Biochemist: A loop methionine sits amid this site on the target, thiol reductase thioredoxin from Acidobacteriota.

The target sequence is MSLPRLSALVLAASAALSAQVPALDPAGLAQILKSGTWTVIEFGGPTCIPCKKMQPILADLQQHYGKRAQIRNFYVTEHLKEAREHKIMAMPTQVIFDPSGREVGRHVGFWEKGEFQAALAQAGLK

The starting minibinder, 86 residues long, is MSEEEKERIKREARRELARAVEEAARKGWSRKEKREKAEEILREFRRKGLSKDEIYDVILIVMAANPEKGRAFTPEIKAAFGYLDD

Computed backbone of the complex, before any changes:
Amino acid sequence: MSLPRLSALVLAASAALSAQVPALDPAGLAQILKSGTWTVIEFGGPTCIPCKKMQPILADLQQHYGKRAQIRNFYVTEHLKEAREHKIMAMPTQVIFDPSGREVGRHVGFWEKGEFQAALAQAGLK
Amino acid sequence: MSEEEKERIKREARRELARAVEEAARKGWSRKEKREKAEEILREFRRKGLSKDEIYDVILIVMAANPEKGRAFTPEIKAAFGYLDD
């Protein structure tokens, strides 16, 4: 006589609850700007309140653009040299790079999604 | 200057700038008042022996610690930083 094991109800937690784009280290930042793809970097921090508010927007945009763009975080207080090189003086700052790795736009502070997408389209990312 | 003394000067610089950011917000300083204070503070940091790169680091650390109030002061800080001699 054997008692069957209770079937584990697998409740797969949706990854959507932690919808964030990846954060780059300095080597990753250098490499992504040479990748030949549109790149959007949020220079910010993991605990910054307006940076946290940006995260669902960045995730939505990454999903929307798919392979057409790479959208990433870069945490400035851990990497002051790179923040200095990109002239970051406030958090968050979003910087748009074209496929050649050239900066073509930037915005400081919370960026509403519709305005963000409009700026990307104006820069040439459609 | 010893490394320890330089670090003490940087800590004091961060506190001084943080106090200015807080005071500017509390008192509702005008753009002119913020600019004059920013120029005064950054020039003082230079006089105390901080390099332009070290002053940049002080600015970013302080702005990261209080992003909302720091952003309100950022245009005047950026302008004052641009006036610093190398």

How do they meet?

Structural biologist: Binder helices 3 and 4 gather around that methionine, target Met89, while binder Asp53 and Asp57 form salt bridges with target Arg84. All structures and binding changes here are computed predictions, not observations.

Biochemist: Does the binder mutation Arg71→Leu sacrifice binding strength?

Structural biologist: No, predicted strength is preserved, and the starting design remains the current lead. In helix 4, leucine still touches target Gly109 but loses Val108 and a hydrogen bond to Met91's backbone, suggesting both are dispensable.

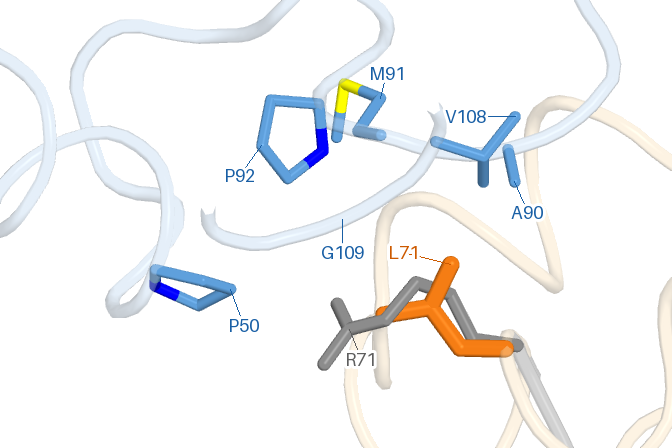
Arg71→Leu near target Met91, Val108 and Gly109, with the old side chain gray, the new orange and target residues blue. Each close-up shows one of several predicted models, with close polar atoms joined by dashes; the discussion ignores those that don't recur across predictions.

Biochemist: Briefly: Tyr56→Met + Asp57→Pro and binding?

Structural biologist: They severely impair predicted binding, leaving no reliable pose. Methionine cannot reproduce tyrosine's hydrogen bonds to the target backbone at Ala83 and Ile88, while proline removes a salt-bridging charge and may distort helix 3.

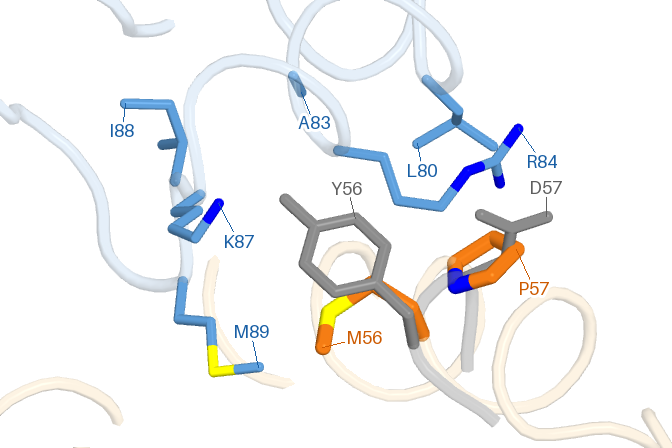
Tyr56→Met + Asp57→Pro laid onto the earlier pose, beside target Ala83, Arg84 and Ile88.

Biochemist: Is binding enhanced in the Thr74→His mutant?

Structural biologist: No, it is predicted to be essentially unaltered, so threonine stays. Histidine keeps helix 4 against target Met89 and Ala90 and adds Val108, without evident benefit.

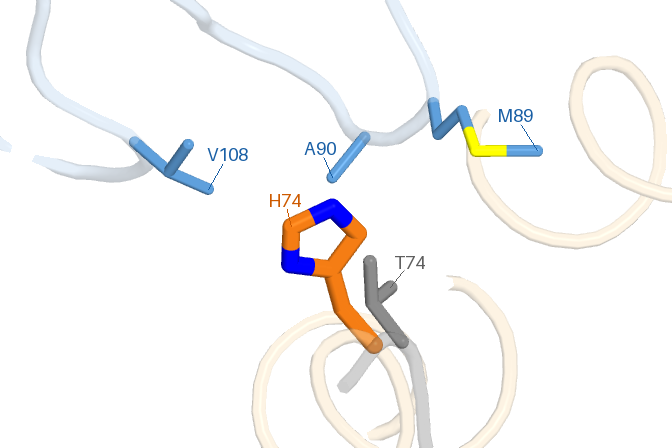
Thr74→His beside target Met89, Ala90 and Val108.

Biochemist: Evaluate Asp57→Ser + Leu60→Met + Ile61→Tyr + Thr74→Phe against the current lead.

Structural biologist: It is expected to underperform badly, and its placement is uncertain. Losing Asp57's salt bridge or disturbing Leu60's fit against target Val76, Leu80 and Met89 could contribute.

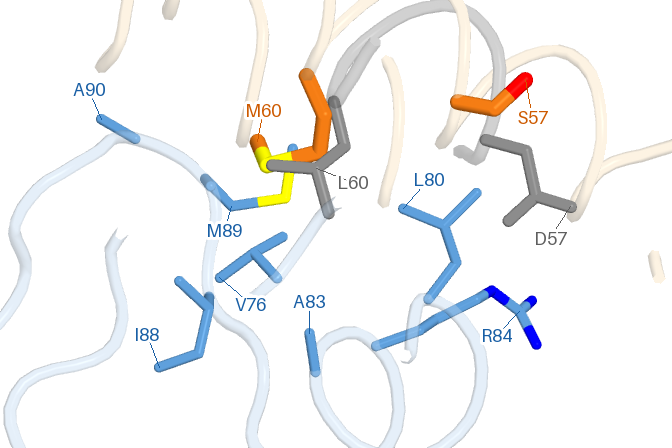
Leu60→Met + Asp57→Ser near target Val76, Leu80 and Arg84.

Biochemist: Tell me whether Tyr56→Phe affects binding.

Structural biologist: It seems to: predicted binding improves, making this the current lead. Phenylalanine gives up the backbone hydrogen bonds but keeps the ring's packing and adds target Lys87. The hydroxyl may not repay the cost of shedding water.

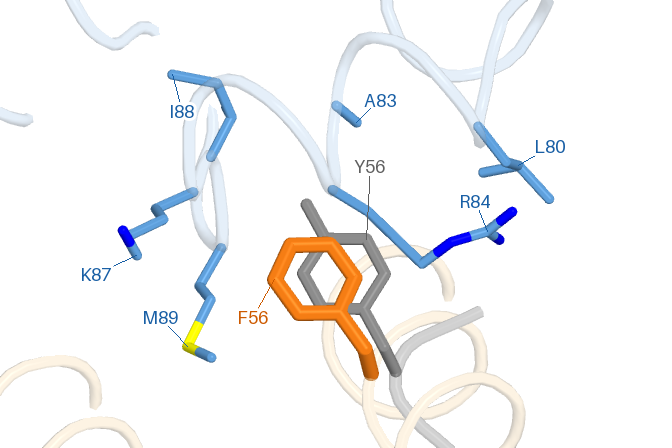
Tyr56→Phe beside target Ala83, Lys87 and Ile88.

Biochemist: Give me a call on Asp57→Val + Leu60→Phe + Glu68→Thr + Arg71→Met: keep, cut, or indifferent?

Structural biologist: Cut; modelled binding worsens sharply, with no trustworthy arrangement. Valine cannot pair with target Arg84, and phenylalanine may crowd Leu60's niche, though neither effect is isolated.

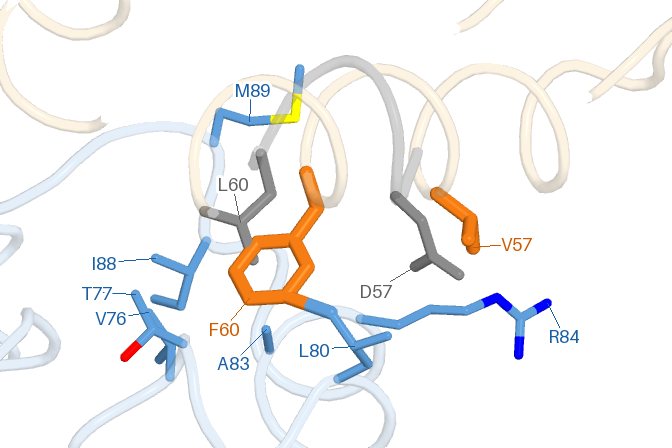
Leu60→Phe + Asp57→Val near target Val76, Leu80 and Arg84.

Biochemist: Does Phe56→Tyr + Arg71→Leu + Ile77→Val + Lys78→Arg sacrifice strength?

Structural biologist: Yes, predicted strength is sacrificed. Tyrosine regains a hydrogen bond to target Ile88, but the binder shifts, losing contacts from positions 59 and 78 to target Met89 and from Ala64 to target Met91.

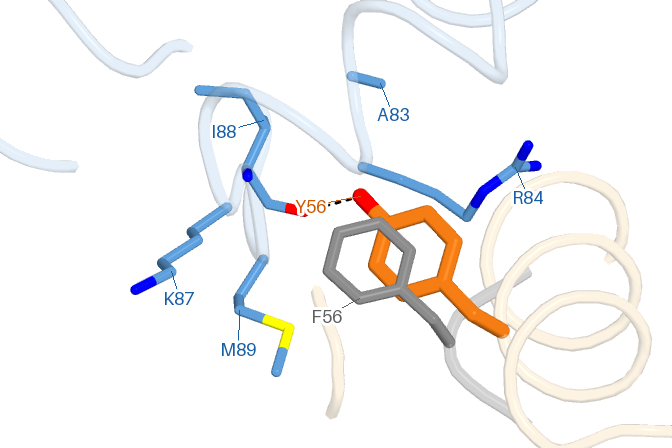
Phe56→Tyr beside target Arg84, Ile88 and Met89.

Biochemist: Briefly: Asp57→Glu + Ile59→Thr + Leu60→Tyr + Met63→Phe?

Structural biologist: They greatly impair computed binding, and no convincing complex emerges. Binder Ile59, Leu60 and Met63 all touch target Met89 in the current lead; added polarity and bulk may spoil that cluster.

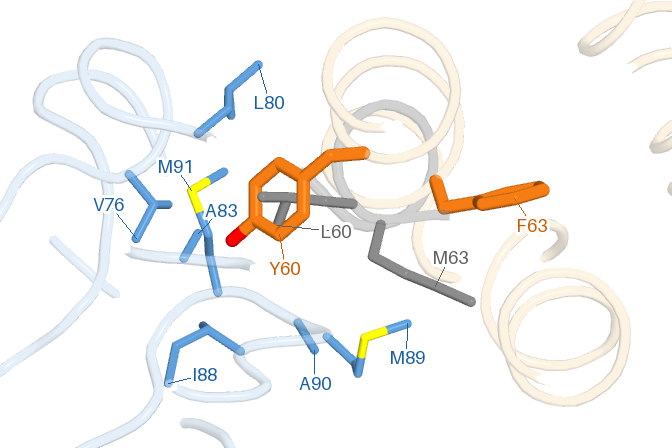
Leu60→Tyr + Met63→Phe near target Val76, Leu80 and Met89.

Biochemist: Is binding enhanced by Asp53→Glu + Phe56→Tyr + Leu60→Phe + Phe81→Tyr?

Structural biologist: No, it is greatly diminished in the prediction, with the pose unresolved. Three replaced residues contact target Met89. A ring at binder position 60 is again a suspect, but never appears alone.

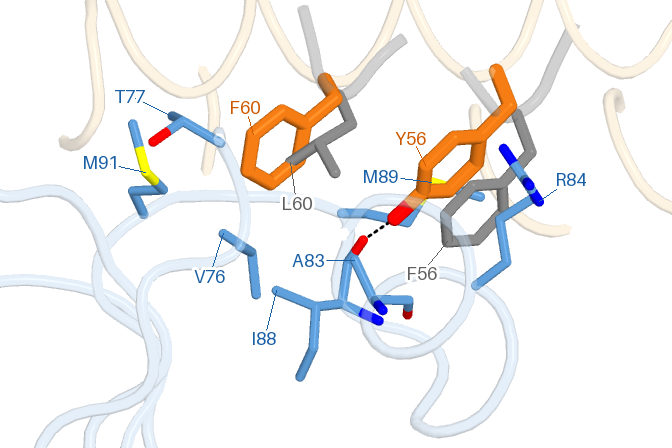
Phe56→Tyr + Leu60→Phe near target Val76, Ile88 and Met89.

Biochemist: Evaluate Ala64→Phe against the current lead.

Structural biologist: It probably underperforms by far. This helix 3 alanine rests on target Met91; phenylalanine also reaches Val76, Thr77, Ile88 and Ala90. However, binder Leu60 loses target Val76 and binder Asp53 loses its salt bridge, so the ring seems to displace useful interactions.

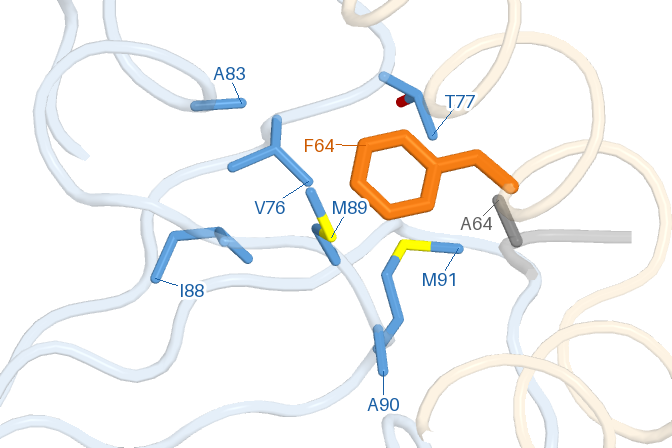
Ala64→Phe beside target Val76, Thr77 and Met91.

Biochemist: Tell me whether Phe56→Leu + Asp57→Tyr affects binding.

Structural biologist: It seems to: predicted binding weakens drastically. Leucine loses target Lys87 and Ile88, while tyrosine trades the salt bridge with target Arg84 for contact with Thr77. Either loss could matter.

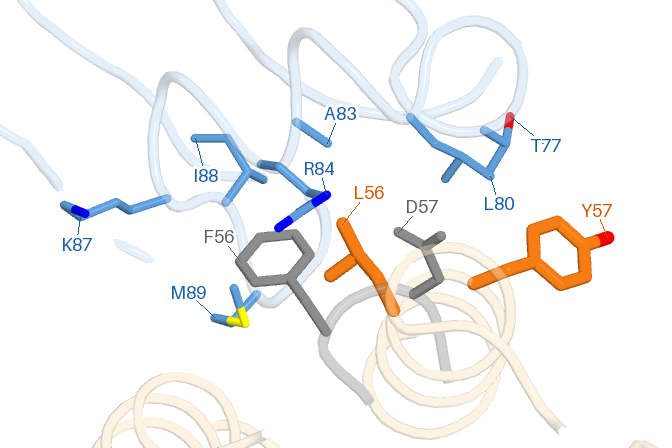
Phe56→Leu + Asp57→Tyr near target Thr77, Arg84 and Ile88.

Biochemist: Your call on Phe56→His + Arg71→Leu?

Structural biologist: Keep; predicted binding improves greatly, and this becomes the current lead. Histidine lies against target Arg84 and Met89 and hydrogen-bonds to Ile88's backbone, while leucine exchanges target Val108 for Gly109. Binder residues 57, 60 and 61 gain packing. A compact polar ring may seat helix 3 better, but the two mutations aren't separated on this background.

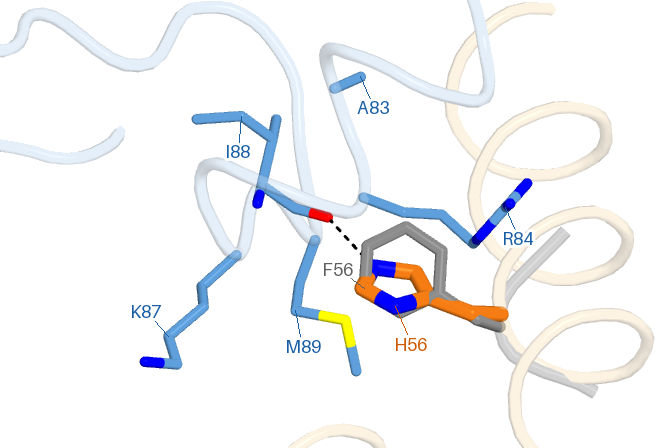
Phe56→His beside target Arg84, Ile88 and Met89.

Biochemist: Does Lys78→Arg sacrifice strength?

Structural biologist: No, computed strength is preserved, and the current lead stands. Arginine in helix 4 leans on target Met89, which lysine only grazes, apparently to little effect.

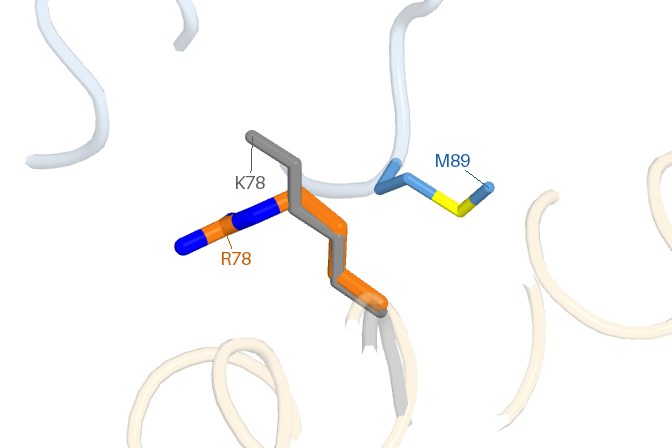
Lys78→Arg beside target Met89.

Biochemist: Briefly: Ala72→Leu + Thr74→Ala + Lys78→Arg + Asp85→Pro?

Structural biologist: They improve predicted binding, and all enter the current lead. Arg78 meets target Met89, position 74 eases off target Ala90, and binder Leu71 gains target Met91. Positions 72 and 85 make no lasting target contact, so the source of the gain is unclear.

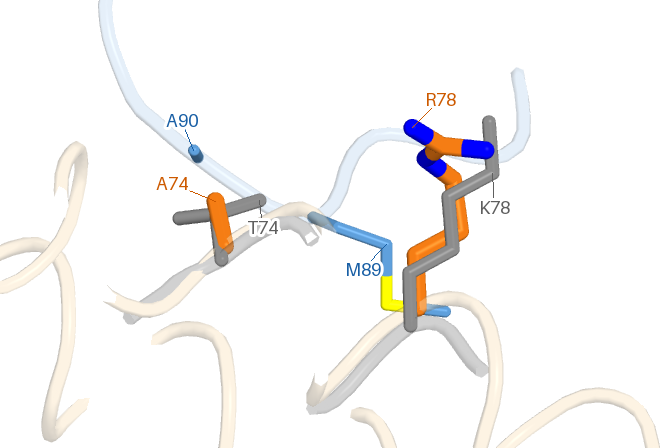
Lys78→Arg + Thr74→Ala beside target Met89 and Ala90.

Biochemist: Is binding enhanced in the Leu71→Val mutant?

Structural biologist: No, modelled binding is essentially unaltered, so leucine stays. Leucine presses against target Pro50, Met91 and Gly109, whereas shorter valine only brushes that area, suggesting close packing here is optional.

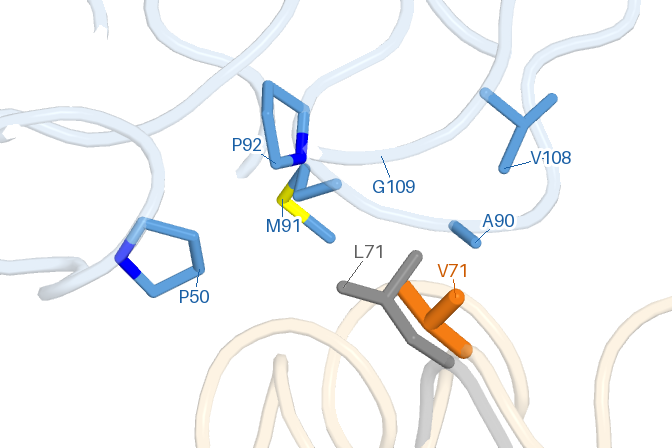
Leu71→Val near target Pro50, Met91 and Gly109.

Biochemist: Evaluate Arg31→Lys + Glu68→Ile.

Structural biologist: It probably underperforms the current lead. Position 31, in helix 2, has no stable target contact. Glu68 in helix 4 lies against target Ile49 and Pro50, but isoleucine merely skims Pro50. Binder His56 also loses its hydrogen bond, which may contribute.

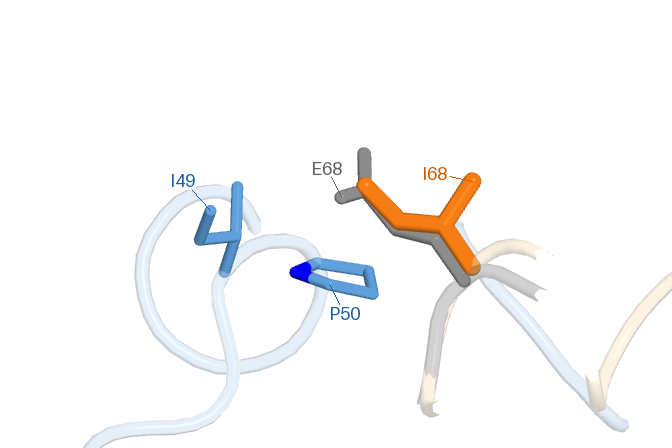
Glu68→Ile beside target Ile49 and Pro50.

Biochemist: Tell me whether Asp53→Tyr + Leu60→Met + Ala64→Phe + Ala74→Val affects binding.

Structural biologist: It seems to: predicted binding weakens. Tyrosine forfeits a salt bridge, and methionine loses target Val76, Ile88 and Met89. Broader packing by binder Phe64 apparently fails to compensate.

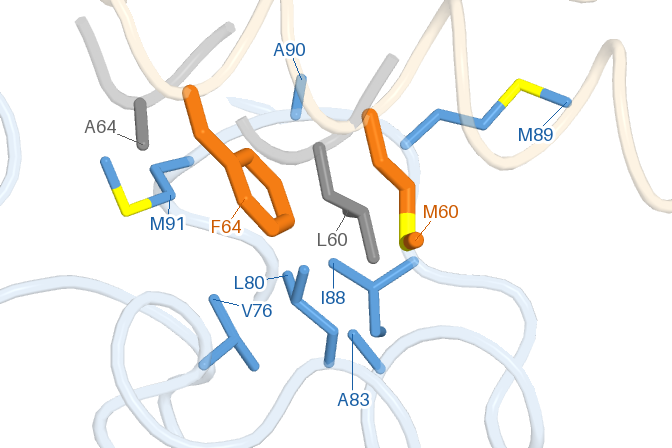
Leu60→Met + Ala64→Phe near target Val76, Ile88 and Met91.

Biochemist: Your call on His56→Glu + Leu71→Ile?

Structural biologist: Cut; computed binding worsens greatly. Glutamate loses the hydrogen bond to target Ile88, plausibly because a carboxylate cannot donate to a backbone carbonyl. Isoleucine also swaps leucine's contacts for target Val108, so the cause isn't isolated.

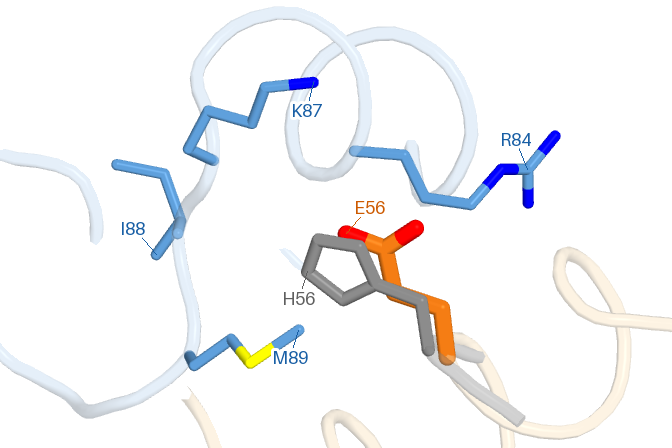
His56→Glu beside target Arg84, Lys87 and Ile88.

Biochemist: Which design comes out best overall?

Structural biologist: The one carrying Tyr56→His + Arg71→Leu + Ala72→Leu + Thr74→Ala + Lys78→Arg + Asp85→Pro. It is predicted to bind far better than the start, with a confidently modelled interface.

Its sequence is MSEEEKERIKREARRELARAVEEAARKGWSRKEKREKAEEILREFRRKGLSKDEIHDVILIVMAANPEKGLLFAPEIRAAFGYLPD

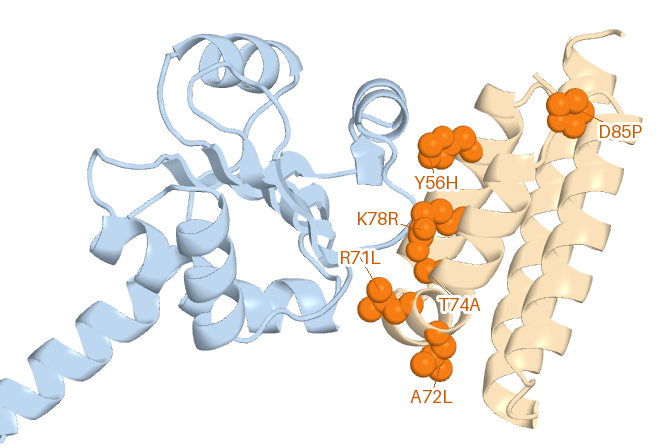
The whole complex, with the target pale blue, the binder pale orange and side chains differing from the start as orange spheres.

Biochemist: What does this target want from a binder?

Structural biologist: The predictions favor an interface built on helix 3, with aspartates at 53 and 57 pairing with target Arg84. At 56 they favor a ring, best of all histidine bonded to target Ile88's backbone, in designs that also carry Leu71. Leucine at 60 suits the target's hydrophobic Val76, Leu80, Ile88 and Met89, and small alanine at 64 fits against target Met91. Binder Ile59, Arg78 and Phe81 help enclose target Met89, while binder Pro67, Glu68 and Leu71 cover the area around target Pro50. Positions 71, 74 and 78 tolerate some variation.

They disfavor phenylalanine at 64, despite its extra contacts. Every mutant that removes the ring at 56 or replaces Asp57 or Leu60 also fares worse in the predictions, although those changes always come with others.